The target is a peptidase A2 domain-containing protein from Candidatus Blackburnbacteria, possibly a single domain of it: MNFPYLVLPGGSLTPRPLLPVTYKYKDYTTKDVLALVDSGADYSFASLRMALELGIKLKGKKQIPIRGFSGSVTECFPEQLFIRIAGREVLTTIYFGGPLTHEFIPIIGQETFFDKAKITFERYKQAFSVEWRNKPSKRK

The starting binder is a nanobody, numbered sequentially along its chain: QVQLQESGGGLVQAGGSLRLSCVASGRIDSNFVMVWFRQAPGKERKFVAAIYRSDISYAESVKGRFTISRDNAKNTVHLQMNSLKPEDTAVYYCHSLSLKTLDEYWGKGTQVTVSS

The two are predicted to dock like this:
């Protein structure tokens, strides 16, 4: 599957490898949310606002400190949920945290998506491709 | 430790306005996220709006029509609802979350009914 690089509204003019992703937790499924395909991230991240929207229960969850470039630490809350990305549904651990603002773009990191697909980035064409490693699930 | 009491619900015609209030009986400080959810009959509870310090977020379906605000001196959160539609009919719940302790608190809800 081939995808264009996209420019986020109201932000940087730099095109980015963004994919529409839906997040499913129990009986709730989000609308499509543009997420950054980020080979430099170990994990997948989403905003605290999204955790609230999904109805994720935070009481009793393990807080995981995540260190950024500046050395700052953000407490994040892991949860396993299904995501739909590039035409498939994949069980993925998402780390929720950070600010409530719309400007926080979810990240799809190395763990899970990059294990299941060959991803080719051609920044000079402003395009990338996803080739799934295995045949699609019959789920759905 | 924290009890939440919603008020300001009622019956209103489409295009009308309502102002919801949520009063906390315990101290809510700057570490609390204050949230409005709503639940229509037979549907899942849905996010409406949240406020955390200076950060504010709205569900897309209410953006531009609803305004969340917080009065720390009165331990109160408000939801100003303008240009109401029949699809806004739901029980509205106040929710608070401490980012320090992860304690969560829920109000009992207030009914909002928008007639066409």
């Amino acid at each position: 599957m081939n995808f264009p690089y996209l420019v986020l509204p109201g932000g940087s003019l730099t095109p980015r490898p963004l994919l529409p992703v839906t997040y499913k937790y129990k009986d709730y499924t989000t609308k499509d949310v543009l997420a950054l395909v980020d080979s430099g991230a170990d994990y997948s991240f989403a905003s605290l606002r999204m955790a609230l929207e999904l109805g994720i229960k935070l009481k009793g969850k393990k807080q995981i400190p995540i260190r950024g470039f500046s050395g700052s630490v953000t407490e994040c809350f892991p949860e396993q949920l299904f995501i739909r990305i590039a035409g498939r549904e994949v069980l993925t651990t998402i780390y929720f945290g950070g600010p409530l603002t719309h400007e926080f773009i979810p990240i799809i990191g190395q763990e899970t998506f990059f294990d299941k697909a060959k991803i080719t980035f051609e920044r000079y064409k402003q395009a990338f491709s996803v080739e799934w490693r295995n045949k699609p699930s019959k789920r759905k | 430790q924290v009890q939440l009491q919603e008020s300001g619900g009622g019956l209103v015609q489409a295009g009308g306005s309502l102002r919801l209030s949520c009063v906390a009986s315990g101290r809510i400080d700057s570490n609390f996220v204050m949230v409005w959810f709503r639940q229509a009959p037979g549907k899942e509870r849905k996010f409406v709006a949240a406020i955390y310090r200076s950060d504010i977020s709205y569900a897309e379906s209410v953006k531009g029509r609803f305004t969340i605000s917080r009065d720390n001196a009165k331990n109160t959160v408000h939801l100003q609802m303008n240009s109401l539609k029949p699809e806004d009919t739901a029980v509205y719940y106040c929710h608070s979350l401490s980012l320090k302790t992860l304690d969560e608190y829920w109000g009992k809800g207030t009914q909002v009914t928008v007639s066409s």

All structures here are model-generated, and binding effects are predicted from those interfaces rather than measured.

What happens if the first round makes the swap S57->R in the binder's CDR2? The change is predicted to be deleterious. Serine rests against target R49 and L100 and hydrogen-bonds to the L100 backbone, whereas the arginine variant has no reliable pose. A long, positive side chain may be unwelcome beside R49.

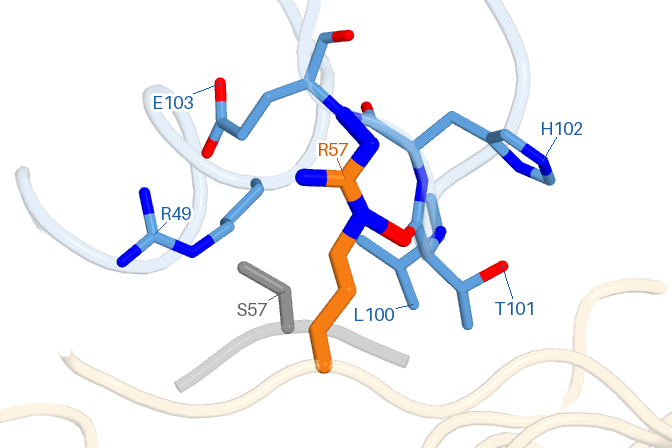
S57->R with target R49, L100 and H102; in close-ups the old side chain is gray, the new one orange and the target's residues blue. Throughout, dashed lines are the polar contacts of just the one model drawn; only those that persist from model to model count as bonds in the text.

How does S57->V fare together with D103->E in CDR3? Computed binding goes down. Valine lacks the serine hydroxyl, and glutamate lengthens the side chain that forms a salt bridge with target K59. The binder can no longer be placed with confidence, and either swap could be responsible.

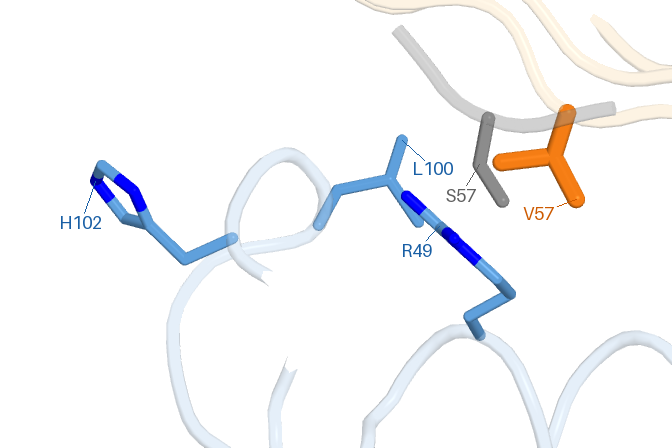
S57->V with target R49, L100 and H102.

What about D55->A and Y58->R, both in CDR2? The predicted effect is negative, and no dependable pose emerges. In the baseline, binder D55 lies against target L100, while Y58 grazes target R49 and H102. Removing an acid and adding a base near R49 may be electrostatically unfavorable, though the swaps are not separated.

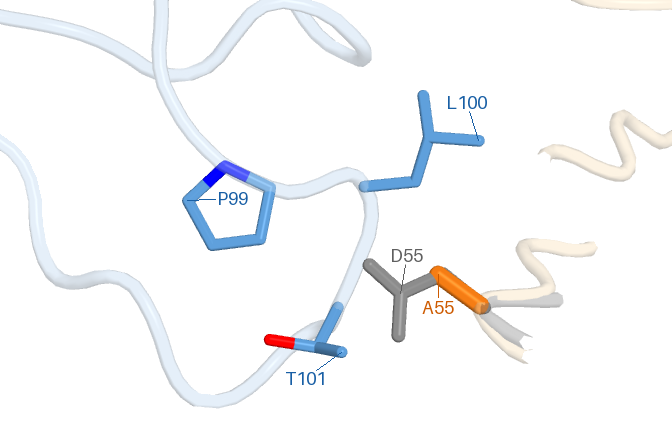
D55->A laid onto the earlier design's pose, with target P99, L100 and T101.

Does L102->I in CDR3 make a difference? It does: computed binding falls. Leucine sits against target Q63 and F77, and its isomer yields no convincing pose. Isoleucine is just as hydrophobic but branches nearer the backbone, which suggests that shape matters here.

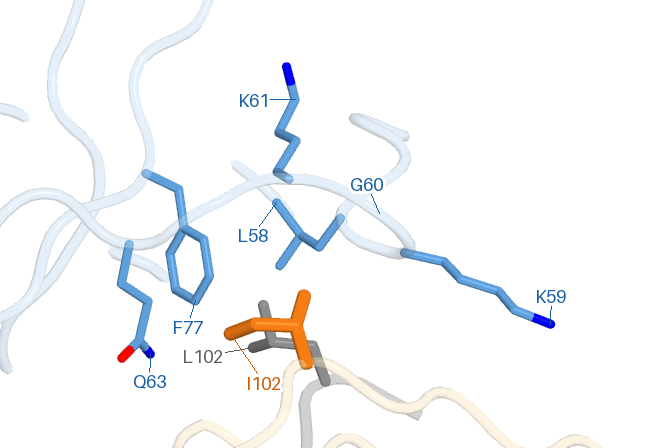
L102->I with target L58, K59, Q63 and F77.

What does L99->F, also in CDR3, do? This swap is predicted to be deleterious. Leucine contacts target L48, but with phenylalanine the binder's position becomes uncertain. The larger, rigid ring may not fit there.

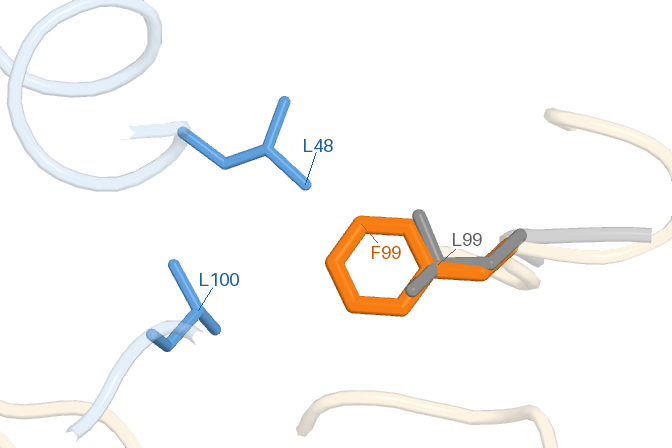
L99->F with target L48 and L100.

What follows from pairing D55->E with L102->N? The pair is predicted to be neutral, so the starting design remains the baseline. The longer E55 keeps contact with target L100, reaches P99 and T101, and hydrogen-bonds to the L100 backbone. N102 gives up target F77 but hydrogen-bonds to Q63 and the K61 backbone, and binder F47 picks up target L52. These gains may simply offset the lost hydrophobic contact.

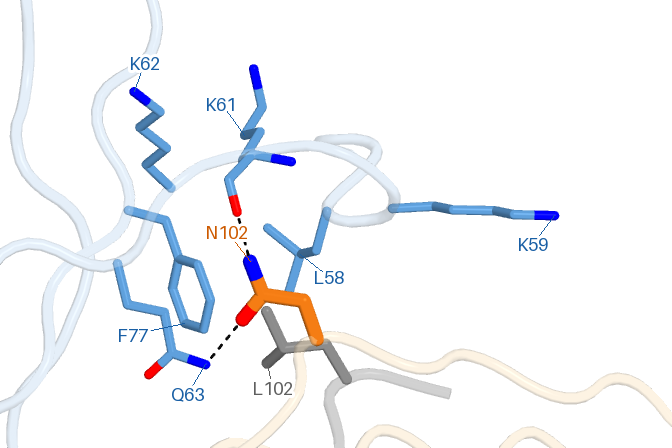
L102->N with target K61, Q63 and F77.

How do the CDR3 swaps H95->F and E104->Q play out? Computed binding goes up, and this variant becomes the baseline. Histidine has no consistent partner, whereas F95 settles against target L52, plausibly burying hydrophobic surface. Q104 keeps the hydrogen bond to the target's L58 backbone while shedding a charge. Elsewhere, binder D55 gains contact with target P99 and a hydrogen bond to the L100 backbone, the backbone of binder T101 bonds to target K59, and binder L99 leaves target L48. Neither swap can take the credit alone.

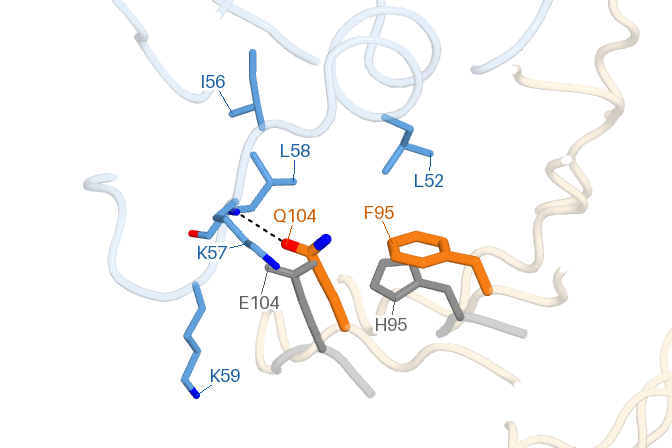
E104->Q and H95->F with target L52, I56 and L58.

On this baseline, what comes of S57->L with L102->I? The predicted effect is strongly negative, with no trustworthy pose. S57 here hydrogen-bonds to target R49 and the L100 backbone, which a leucine side chain cannot do. Binder L102 now nestles against target L58, K59 and F77. Since isoleucine was unfavorable there by itself, position 57 need not account for the whole drop.

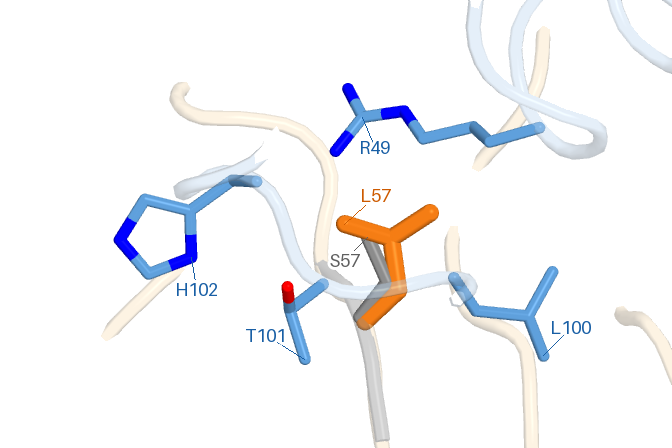
S57->L laid onto the earlier design's pose, with target R49, L100 and H102.

And if CDR2 takes I56->P and S57->F together? The combination is predicted to be beneficial and is carried forward. The pose shifts: F57 rests on target T101 in place of serine's hydrogen bonds, P56 loses isoleucine's faint contact with that residue, and binder D55 leaves target P99 and L100. In the framework, F37 gains target E53 and E44 gains target K31, although K43 also comes near that like-charged lysine. Serine's bonds are therefore dispensable in this arrangement. Proline may reshape the loop to suit the ring, but the two effects cannot be disentangled.

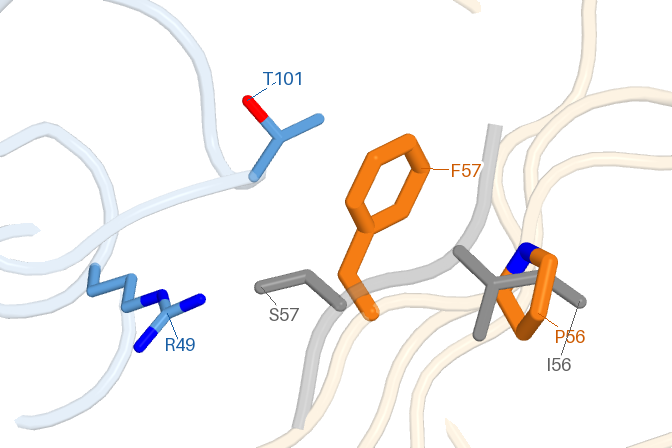
S57->F and I56->P, with the old binder laid onto the new pose, beside target R49 and T101.

Where does a round of F57->Q and L102->Q lead? Computed binding drops sharply, and the model finds no firm pose. The swaps remove the ring lying on target T101 and the leucine against target L58, K59 and F77. Flexible, polar glutamines probably cover these surfaces poorly, though either loss might dominate.

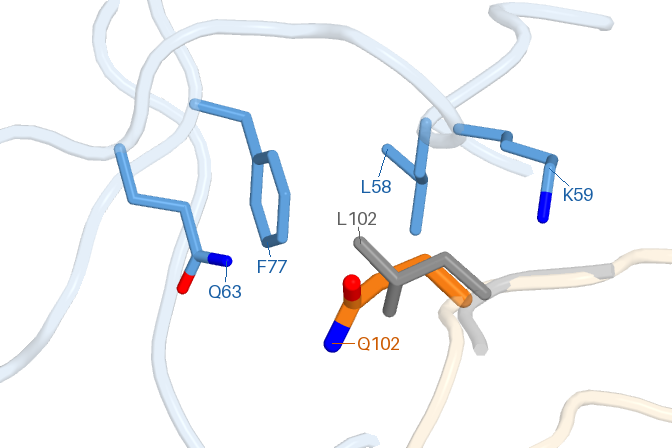
L102->Q with target L58, K59, Q63 and F77.

What is the effect of V35->I in CDR1? The predicted effect is positive, giving a new baseline. Valine makes no lasting contact in the current pose, while isoleucine, one carbon larger, just reaches target L52 and L100. It may fill a small hydrophobic gap, although such light contacts explain the gain only in part.

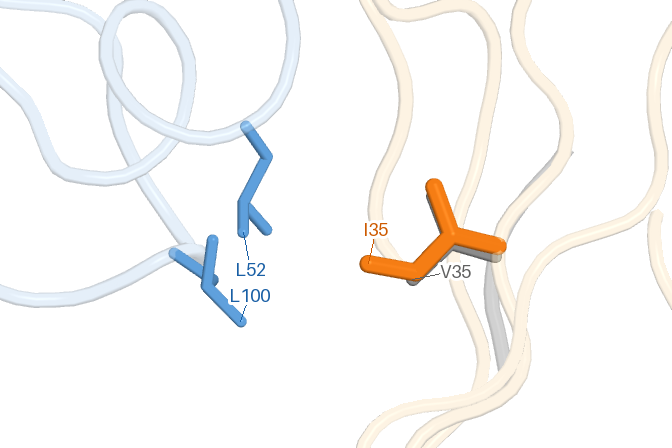
V35->I with target L52 and L100.

How does the design respond to Q104->I in CDR3? The swap is predicted to be highly deleterious. Glutamine hydrogen-bonds to the backbone of target I56 and L58, and the isoleucine variant has no credible pose. Both glutamate and glutamine can bond to this stretch of backbone, so a polar tip seems to be what the site needs.

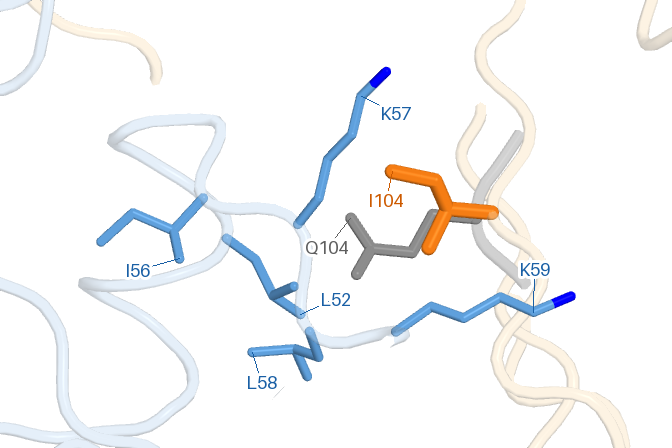
Q104->I laid onto the earlier design's pose, with target I56, K57 and L58.

What does L102->V bring? Computed binding goes down steeply. Yet valine still meets target L58, K59 and F77, as leucine does, and binder Q104 even adds contact with L58. The contacts do not explain the loss. Valine shares isoleucine's branching near the backbone, which may suit this loop poorly.

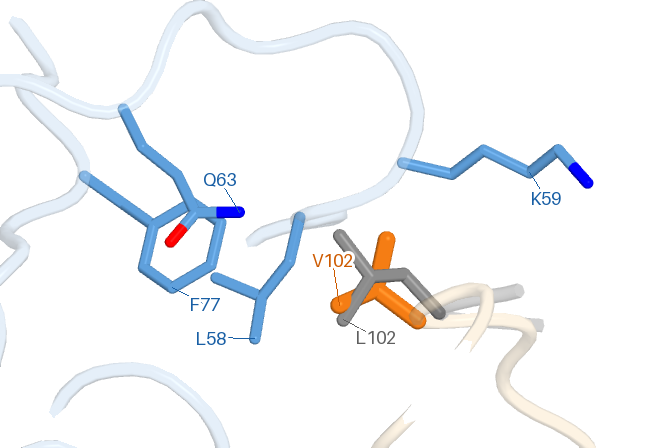
L102->V with target L58, K59, Q63 and F77.

What about T101->S in the binder's CDR3? Computed binding is essentially unchanged, and the baseline stays. Threonine and serine both only brush target K59, so the missing methyl group appears to matter little.

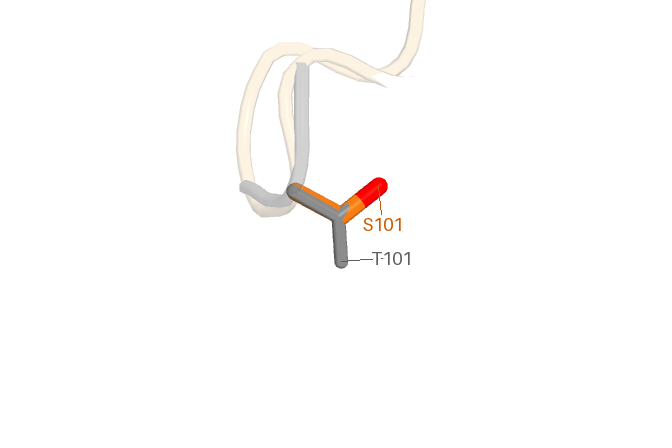
T101->S, with no target residue close enough to be drawn.

And when T101->S is combined with S54->D in CDR2? The pair is predicted to be neutral and is not kept. Neither residue at binder position 54 engages the target consistently, and S101 again just skims target K59. Binder F47 gains contact with target E53 and binder K43 loses its like-charge encounter with target K31, without any clear net benefit.

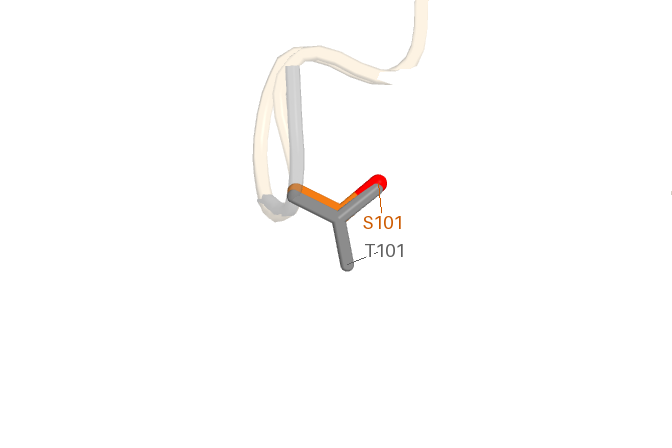
T101->S in the variant that also carries S54->D, with no target residue near enough to show.

The best design carries V35->I, I56->P, S57->F, H95->F and E104->Q. Its modelled interface is confident, and its predicted binding is far better than at the start: QVQLQESGGGLVQAGGSLRLSCVASGRIDSNFVMIWFRQAPGKERKFVAAIYRSDPFYAESVKGRFTISRDNAKNTVHLQMNSLKPEDTAVYYCFSLSLKTLDQYWGKGTQVTVSS

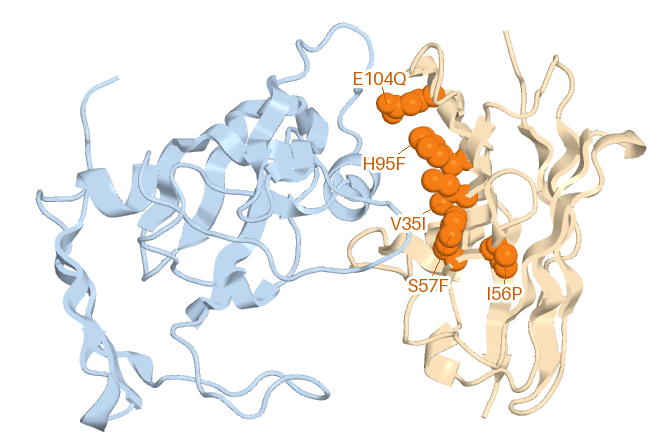
The whole final complex, with the target pale blue, the binder pale orange and side chains that differ from the start as orange spheres.

For this target, the predictions favor hydrophobic cover over L52 and L58, supplied by binder F37, F95 and L97, with isoleucine rather than valine at 35. They favor leucine at binder 102, against target L58, K59 and F77, and a hydrogen-bonding side chain such as glutamine at 104, facing the target's I56 and L58 backbone. Binder D103 supplies an acid for target K59. In CDR2, phenylalanine at 57 is favored in company with proline at 56.

The framework also carries the modelled interface, though no swap tests it. Binder R45 hydrogen-bonds to target Y28 and the E53 backbone, K46 forms a salt bridge with target E53, F47 lies against target R49, and E44 meets target K31.

The predictions argue against isoleucine or valine at binder 102, isoleucine at 104 and, at least in the starting design, arginine at 57 or phenylalanine at 99. Glutamines at 57 and 102 together also fare badly, while the small polar swaps at 54 and 101 offer no predicted gain.